Student: The target is an archaeal DUF296 domain-containing protein.

Target sequence: MIMQSRETSDGFVVLKLDDGEDVMICLNIAILDHKIESAFIVAGIGMLRDAEIGFFNGGGYEKKLLAEPHELTSLQGSISTLDEVIIHLHCNLADASHRIIGGHLFSAKACVLNEILIKKTDVRLGRKLNPDTGLKELYLA

Starting minibinder: SEAEERKRLIYESYEQIKKISAINGDTDTSNLLFKFVIFVKENLGVDDPDDLDLDIVRRAHKLLKKKLAEEEQ

Tutor: All structures and binding outcomes here come from computational prediction, not measurement.

Student: What happens with L32→F and F34→Y in the binder?

Tutor: The pair is predicted to be helpful, and this mutant becomes the current lead. Both sit in helix 2. F32 keeps the leucine's packing against target I25 and N28 and its backbone hydrogen bond to N28, and also reaches M24. Y34 rests on target E84, where F34 only grazed V85. The added packing may explain the gain, but the binder's loop contacts also rearrange, and neither mutation is isolated.

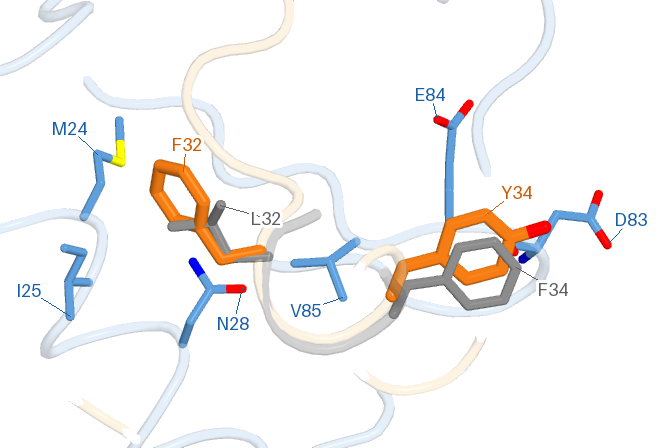
L32→F and F34→Y near target M24, I25, N28, E84 and V85, with old side chains gray, new ones orange and target residues blue. Each close-up shows one of several predicted models, with close polar atoms joined by dashes; the text follows the consensus of the predictions, so the two can differ.

Student: What about R8→K with Y11→W, in helix 1?

Tutor: That is predicted to be very harmful. Y11 lies against target I2, E21, I25, C26 and I29 and hydrogen-bonds to the backbone of D22. Tryptophan keeps most of the packing but loses I2 and that bond, while K8 gives up the arginine's contact with I2. I suspect the missing tyrosine hydroxyl matters most.

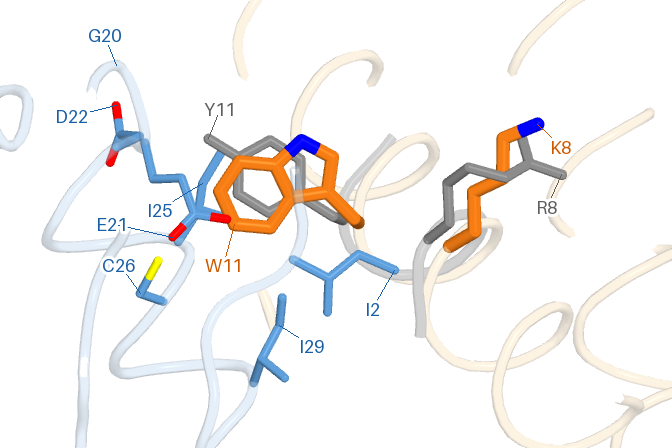
Y11→W and R8→K beside target I2, E21, D22, I25, C26 and I29.

Student: And Y11→F with L33→F?

Tutor: Again the prediction is strongly harmful. F11 keeps all the tyrosine's packing but, lacking a hydroxyl, cannot bond to the target's D22 backbone. In helix 2, F33 touches the same target residues as the leucine: N28, I31, L32 and V85. The lost hydrogen bond is the common thread with the previous mutant, though extra bulk at 33 could contribute.

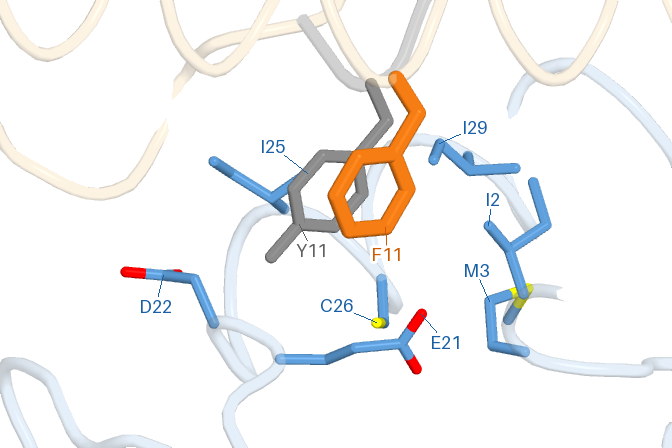
Y11→F among target I2, E21, D22, I25, C26 and I29.

Student: How do Y14→F and T29→S fare?

Tutor: They are predicted to be helpful and join the current lead. In helix 1, F14 covers target I25, N28 and I29 just as tyrosine did, so this largely nonpolar patch seems to need no hydroxyl. In the loop, S29 loses the threonine's hydrogen bond to the target's F106 backbone. Meanwhile binder D28 moves away from the like-charged target E84 and forms a salt bridge with K63, which may contribute to the gain.

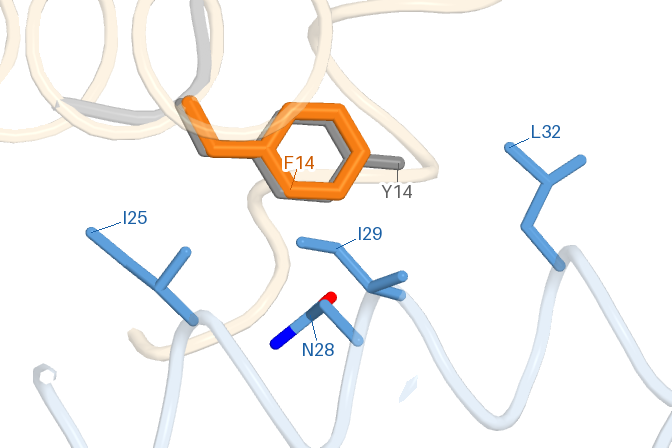
Y14→F against target I25, N28, I29 and L32.

Student: What do K18→A, I23→L and F32→L do?

Tutor: Together they are predicted to be harmless, with no gain, so the current lead stays. A18 loses a salt bridge to target D22, position 23 has no lasting contact either way, and binder L32 lets go of target M24. The loop may compensate, as binder S29 picks up M24 and N28. Neither that salt bridge nor the ring at 32 looks essential.

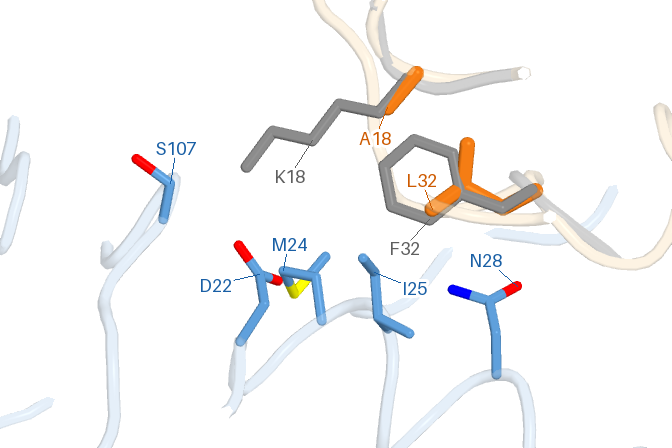
F32→L and K18→A near target D22, M24, I25 and N28.

Student: How about E15→M and D50→E?

Tutor: The predicted effect is neutral, and neither is kept. M15 in helix 1 leans on target I25 as glutamate did, and E50, in a loop, preserves the negative charge and the salt bridge to target K35.

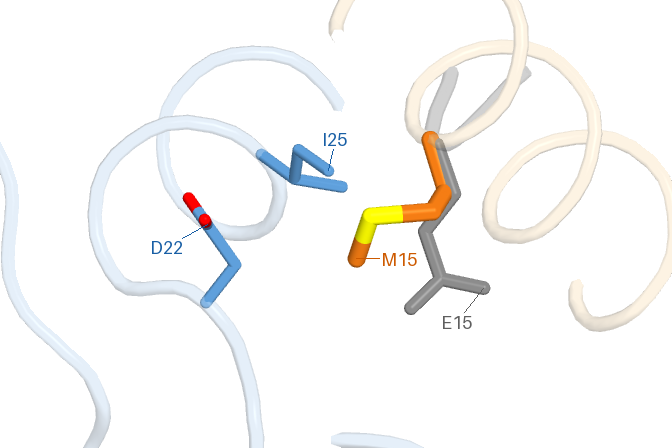
E15→M beside target D22 and I25.

Student: And E15→Y, S30→T and L33→W together?

Tutor: These are predicted to be severely harmful, which the contacts alone don't explain. Y15 still touches target I25, T30 in the loop adds packing and a backbone-directed hydrogen bond at target I87, and W33 extends to T81 and V85. Both mutants with an aromatic at 33 fare badly, so that site may lack room for a ring, but each carries other mutations.

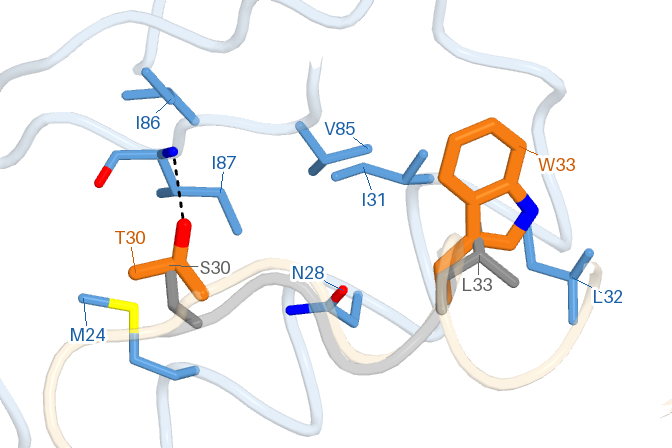
L33→W and S30→T near target M24, N28, I31, L32, V85 and I87.

Student: What comes of E15→P with D28→N?

Tutor: The predictions make this highly harmful. Binder N28 stays on target F106 and trades the salt bridge with K63 for a hydrogen bond. P15 still touches target I25, but proline lacks the amide hydrogen that a helix relies on. It may distort helix 1, since binder Y11 loses its bond to the target's D22 backbone and K7 loses its bond to M3.

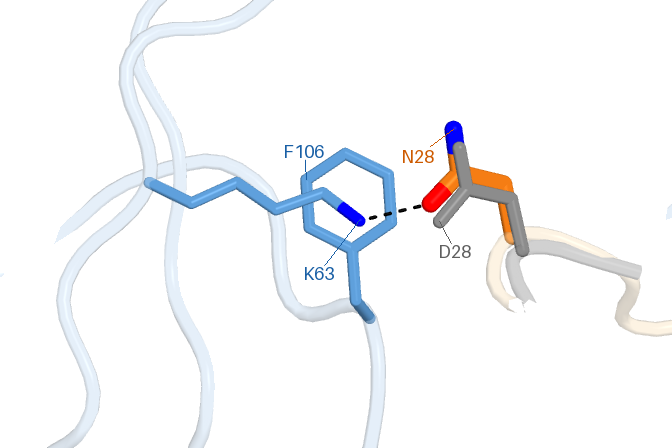
D28→N beside target K63 and F106.

Student: What about R8→M, F14→Y and F32→Y?

Tutor: They come out harmless in the prediction, leaving the current lead unchanged. M8 sits more firmly on target I2 than arginine did. Both tyrosines keep the phenylalanines' contacts: Y14 with target I25, N28 and I29, and Y32 with M24, I25 and N28. The hydroxyls appear tolerated but find no partner on the target.

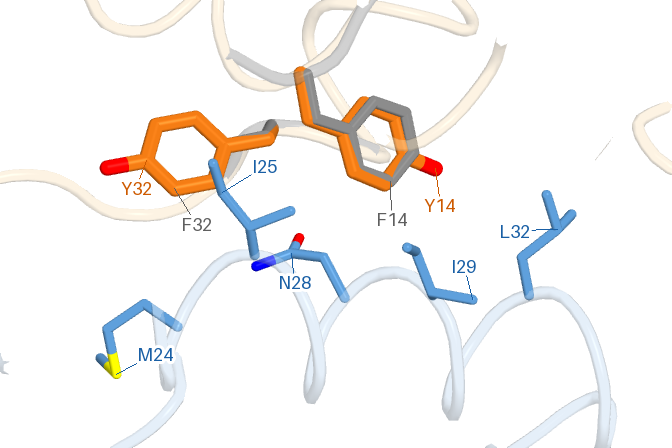
F32→Y and F14→Y over target M24, I25, N28, I29 and L32.

Student: And R8→V, F14→Q and F32→Q?

Tutor: This mutant is predicted to be very harmful. None of the three new residues holds a contact, the binder shifts position, and its Y11, E15 and D28 lose contacts too. R8 was only brushing target I2, so the likelier cause is putting polar glutamines in place of two rings that covered the hydrophobic surface around target I25.

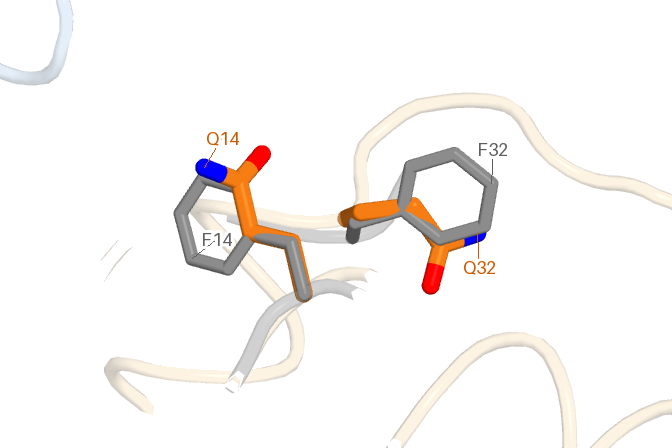
F32→Q and F14→Q, with the old binder laid onto the new pose and no target residue near enough to draw.

Student: What happens with R8→I and N31→L?

Tutor: No real change is predicted, so they are harmless but not adopted. I8 packs against target I2, and L31 in the loop rests on target V85 as asparagine did. Binder D28 loses its salt bridge to target K63 and S30 its bond to target N28, perhaps offsetting any benefit from the greasier side chains.

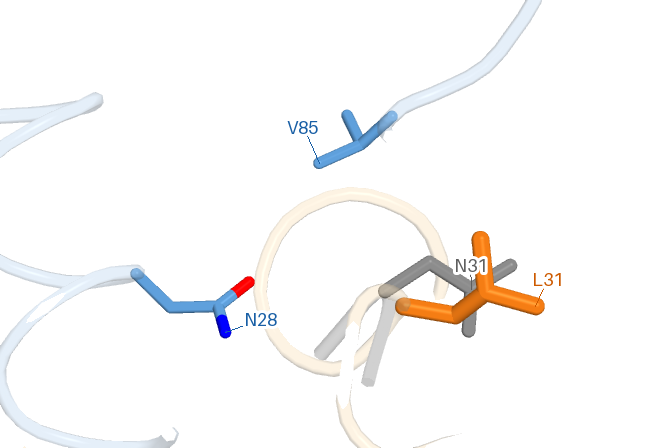
N31→L near target N28 and V85.

Student: How does F14→W with D50→E do?

Tutor: It is predicted to be harmful. W14 keeps target I25, N28 and I29 and reaches L32, but binder I10 loses that same residue, and the loop's links to target K63 and N28 disappear. E50 also drops the salt bridge to target K35. Since D50→E was tolerated earlier, the oversized ring is the likelier cause.

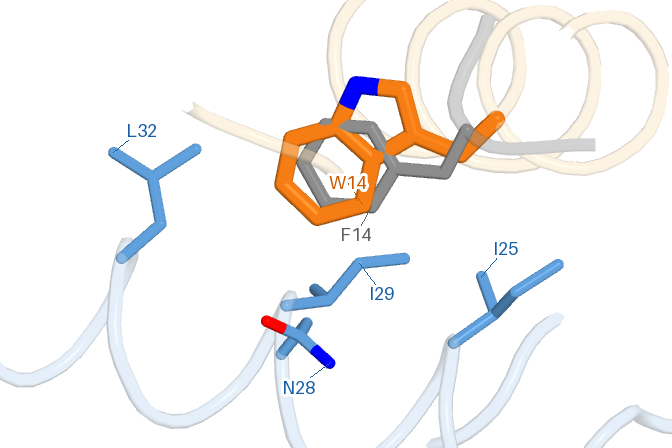
F14→W against target I25, N28, I29 and L32.

Student: What about K7→F, D28→H and Y34→G?

Tutor: The trio is predicted to be helpful, giving a new current lead. In helix 1, F7 gives up the lysine's hydrogen bond to the target's M3 backbone but packs against I2, M3 and I29, a nonpolar cluster suited to a ring. H28 lies on target F106 and hydrogen-bonds to K63, without the aspartate's repulsion from E52. Y34 had little contact for glycine to lose. Binder R6 also gains a salt bridge to target D33. The credit can't be divided among the three.

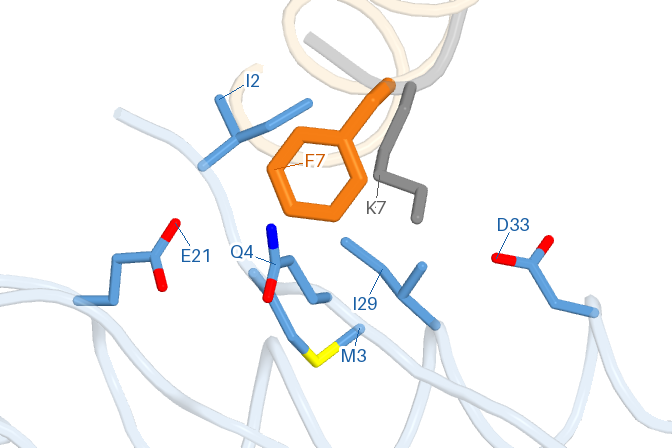
K7→F near target I2, M3, E21, I29 and D33.

Student: And F7→Y with R8→I?

Tutor: Harmless is the prediction, with no advance on the current lead. Y7 keeps the ring's packing and adds hydrogen bonds to target E21 and the M3 backbone, while I8 loses target I2 and binder Y11 loses C26. New hydrogen bonds may gain little when they replace bonds to water.

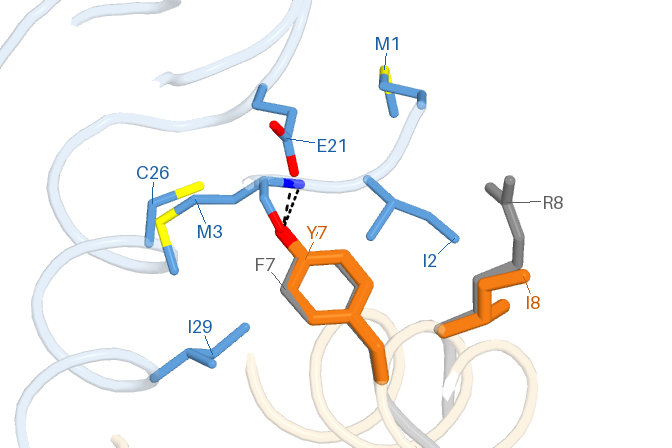
F7→Y and R8→I near target I2, M3, E21, C26 and I29.

Student: What do E15→D and F32→L do?

Tutor: They are predicted to make little difference and are not carried forward. D15 still touches target I25, and leucine at 32 now matches the phenylalanine's contacts with target M24, I25 and N28. This again suggests that 32 needs a hydrophobic side chain, though not necessarily a ring.

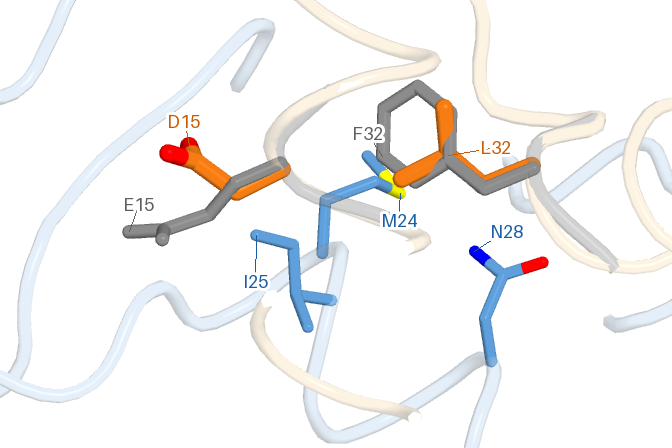
F32→L and E15→D beside target M24, I25 and N28.

Student: How about I10→V and N31→D?

Tutor: This pair is predicted to be harmless, without improving anything. The smaller V10 in helix 1 still reaches target I29. D31 keeps its packing on target E84 and V85 and one hydrogen bond to V85, but loses the backbone-to-backbone bond and brings a negative charge near E84. Binder H28 and S30 shed contacts too, and it is unclear why these losses cost so little.

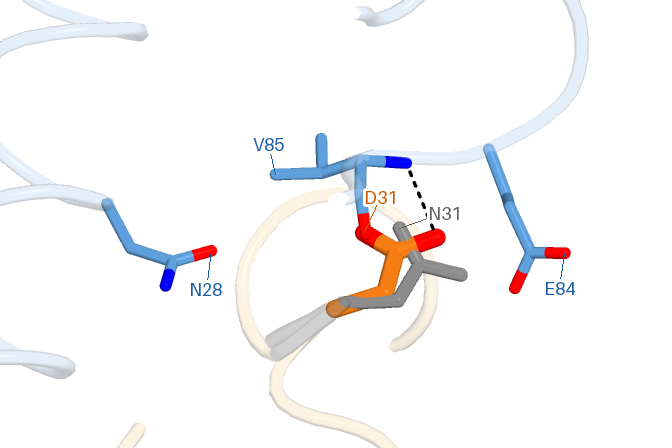
N31→D beside target N28, E84 and V85.

Student: Which design is best overall?

Tutor: The current lead, which differs from the start by K7→F, Y14→F, D28→H, T29→S, L32→F and F34→G. It is predicted to be much better than the start, with a confidently modelled interface.

Final sequence: SEAEERFRLIYESFEQIKKISAINGDTHSSNFLGKFVIFVKENLGVDDPDDLDLDIVRRAHKLLKKKLAEEEQ

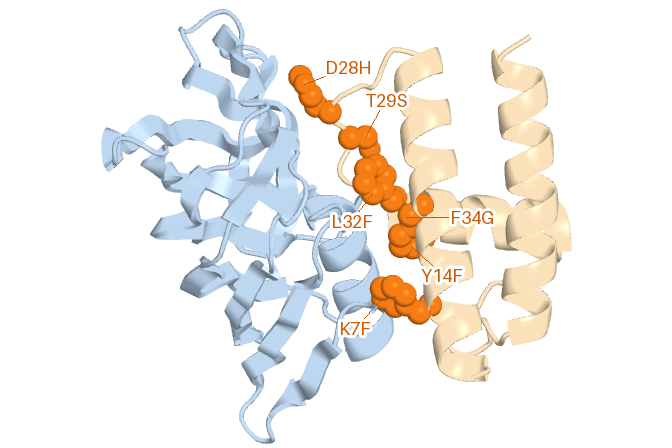
The final complex, with the target pale blue, the binder pale orange and side chains that differ from the start as orange spheres.

Student: What does this target want from a binder?

Tutor: The predictions favor hydrophobic cover over the target helix bearing M24, I25, N28 and I29. That means phenylalanine or tyrosine at binder 14, and leucine, phenylalanine or tyrosine at 32. They favor tyrosine at 11, since every mutant that loses its bond to the target's D22 backbone fares badly, and leucine at 33, where the backbone joins that of 32 in bonding to target N28.

Around that core, the best designs have an aromatic at 7 for target I2, M3 and I29, and histidine at 28 for K63 and F106. Binder positions 8 and 31 accept several side chains, and the salt bridge from 18 seems dispensable.

The predictions argue against glutamines at 14 and 32, tryptophan at 14, aromatics at 33 and proline within helix 1, although each appears only alongside other mutations.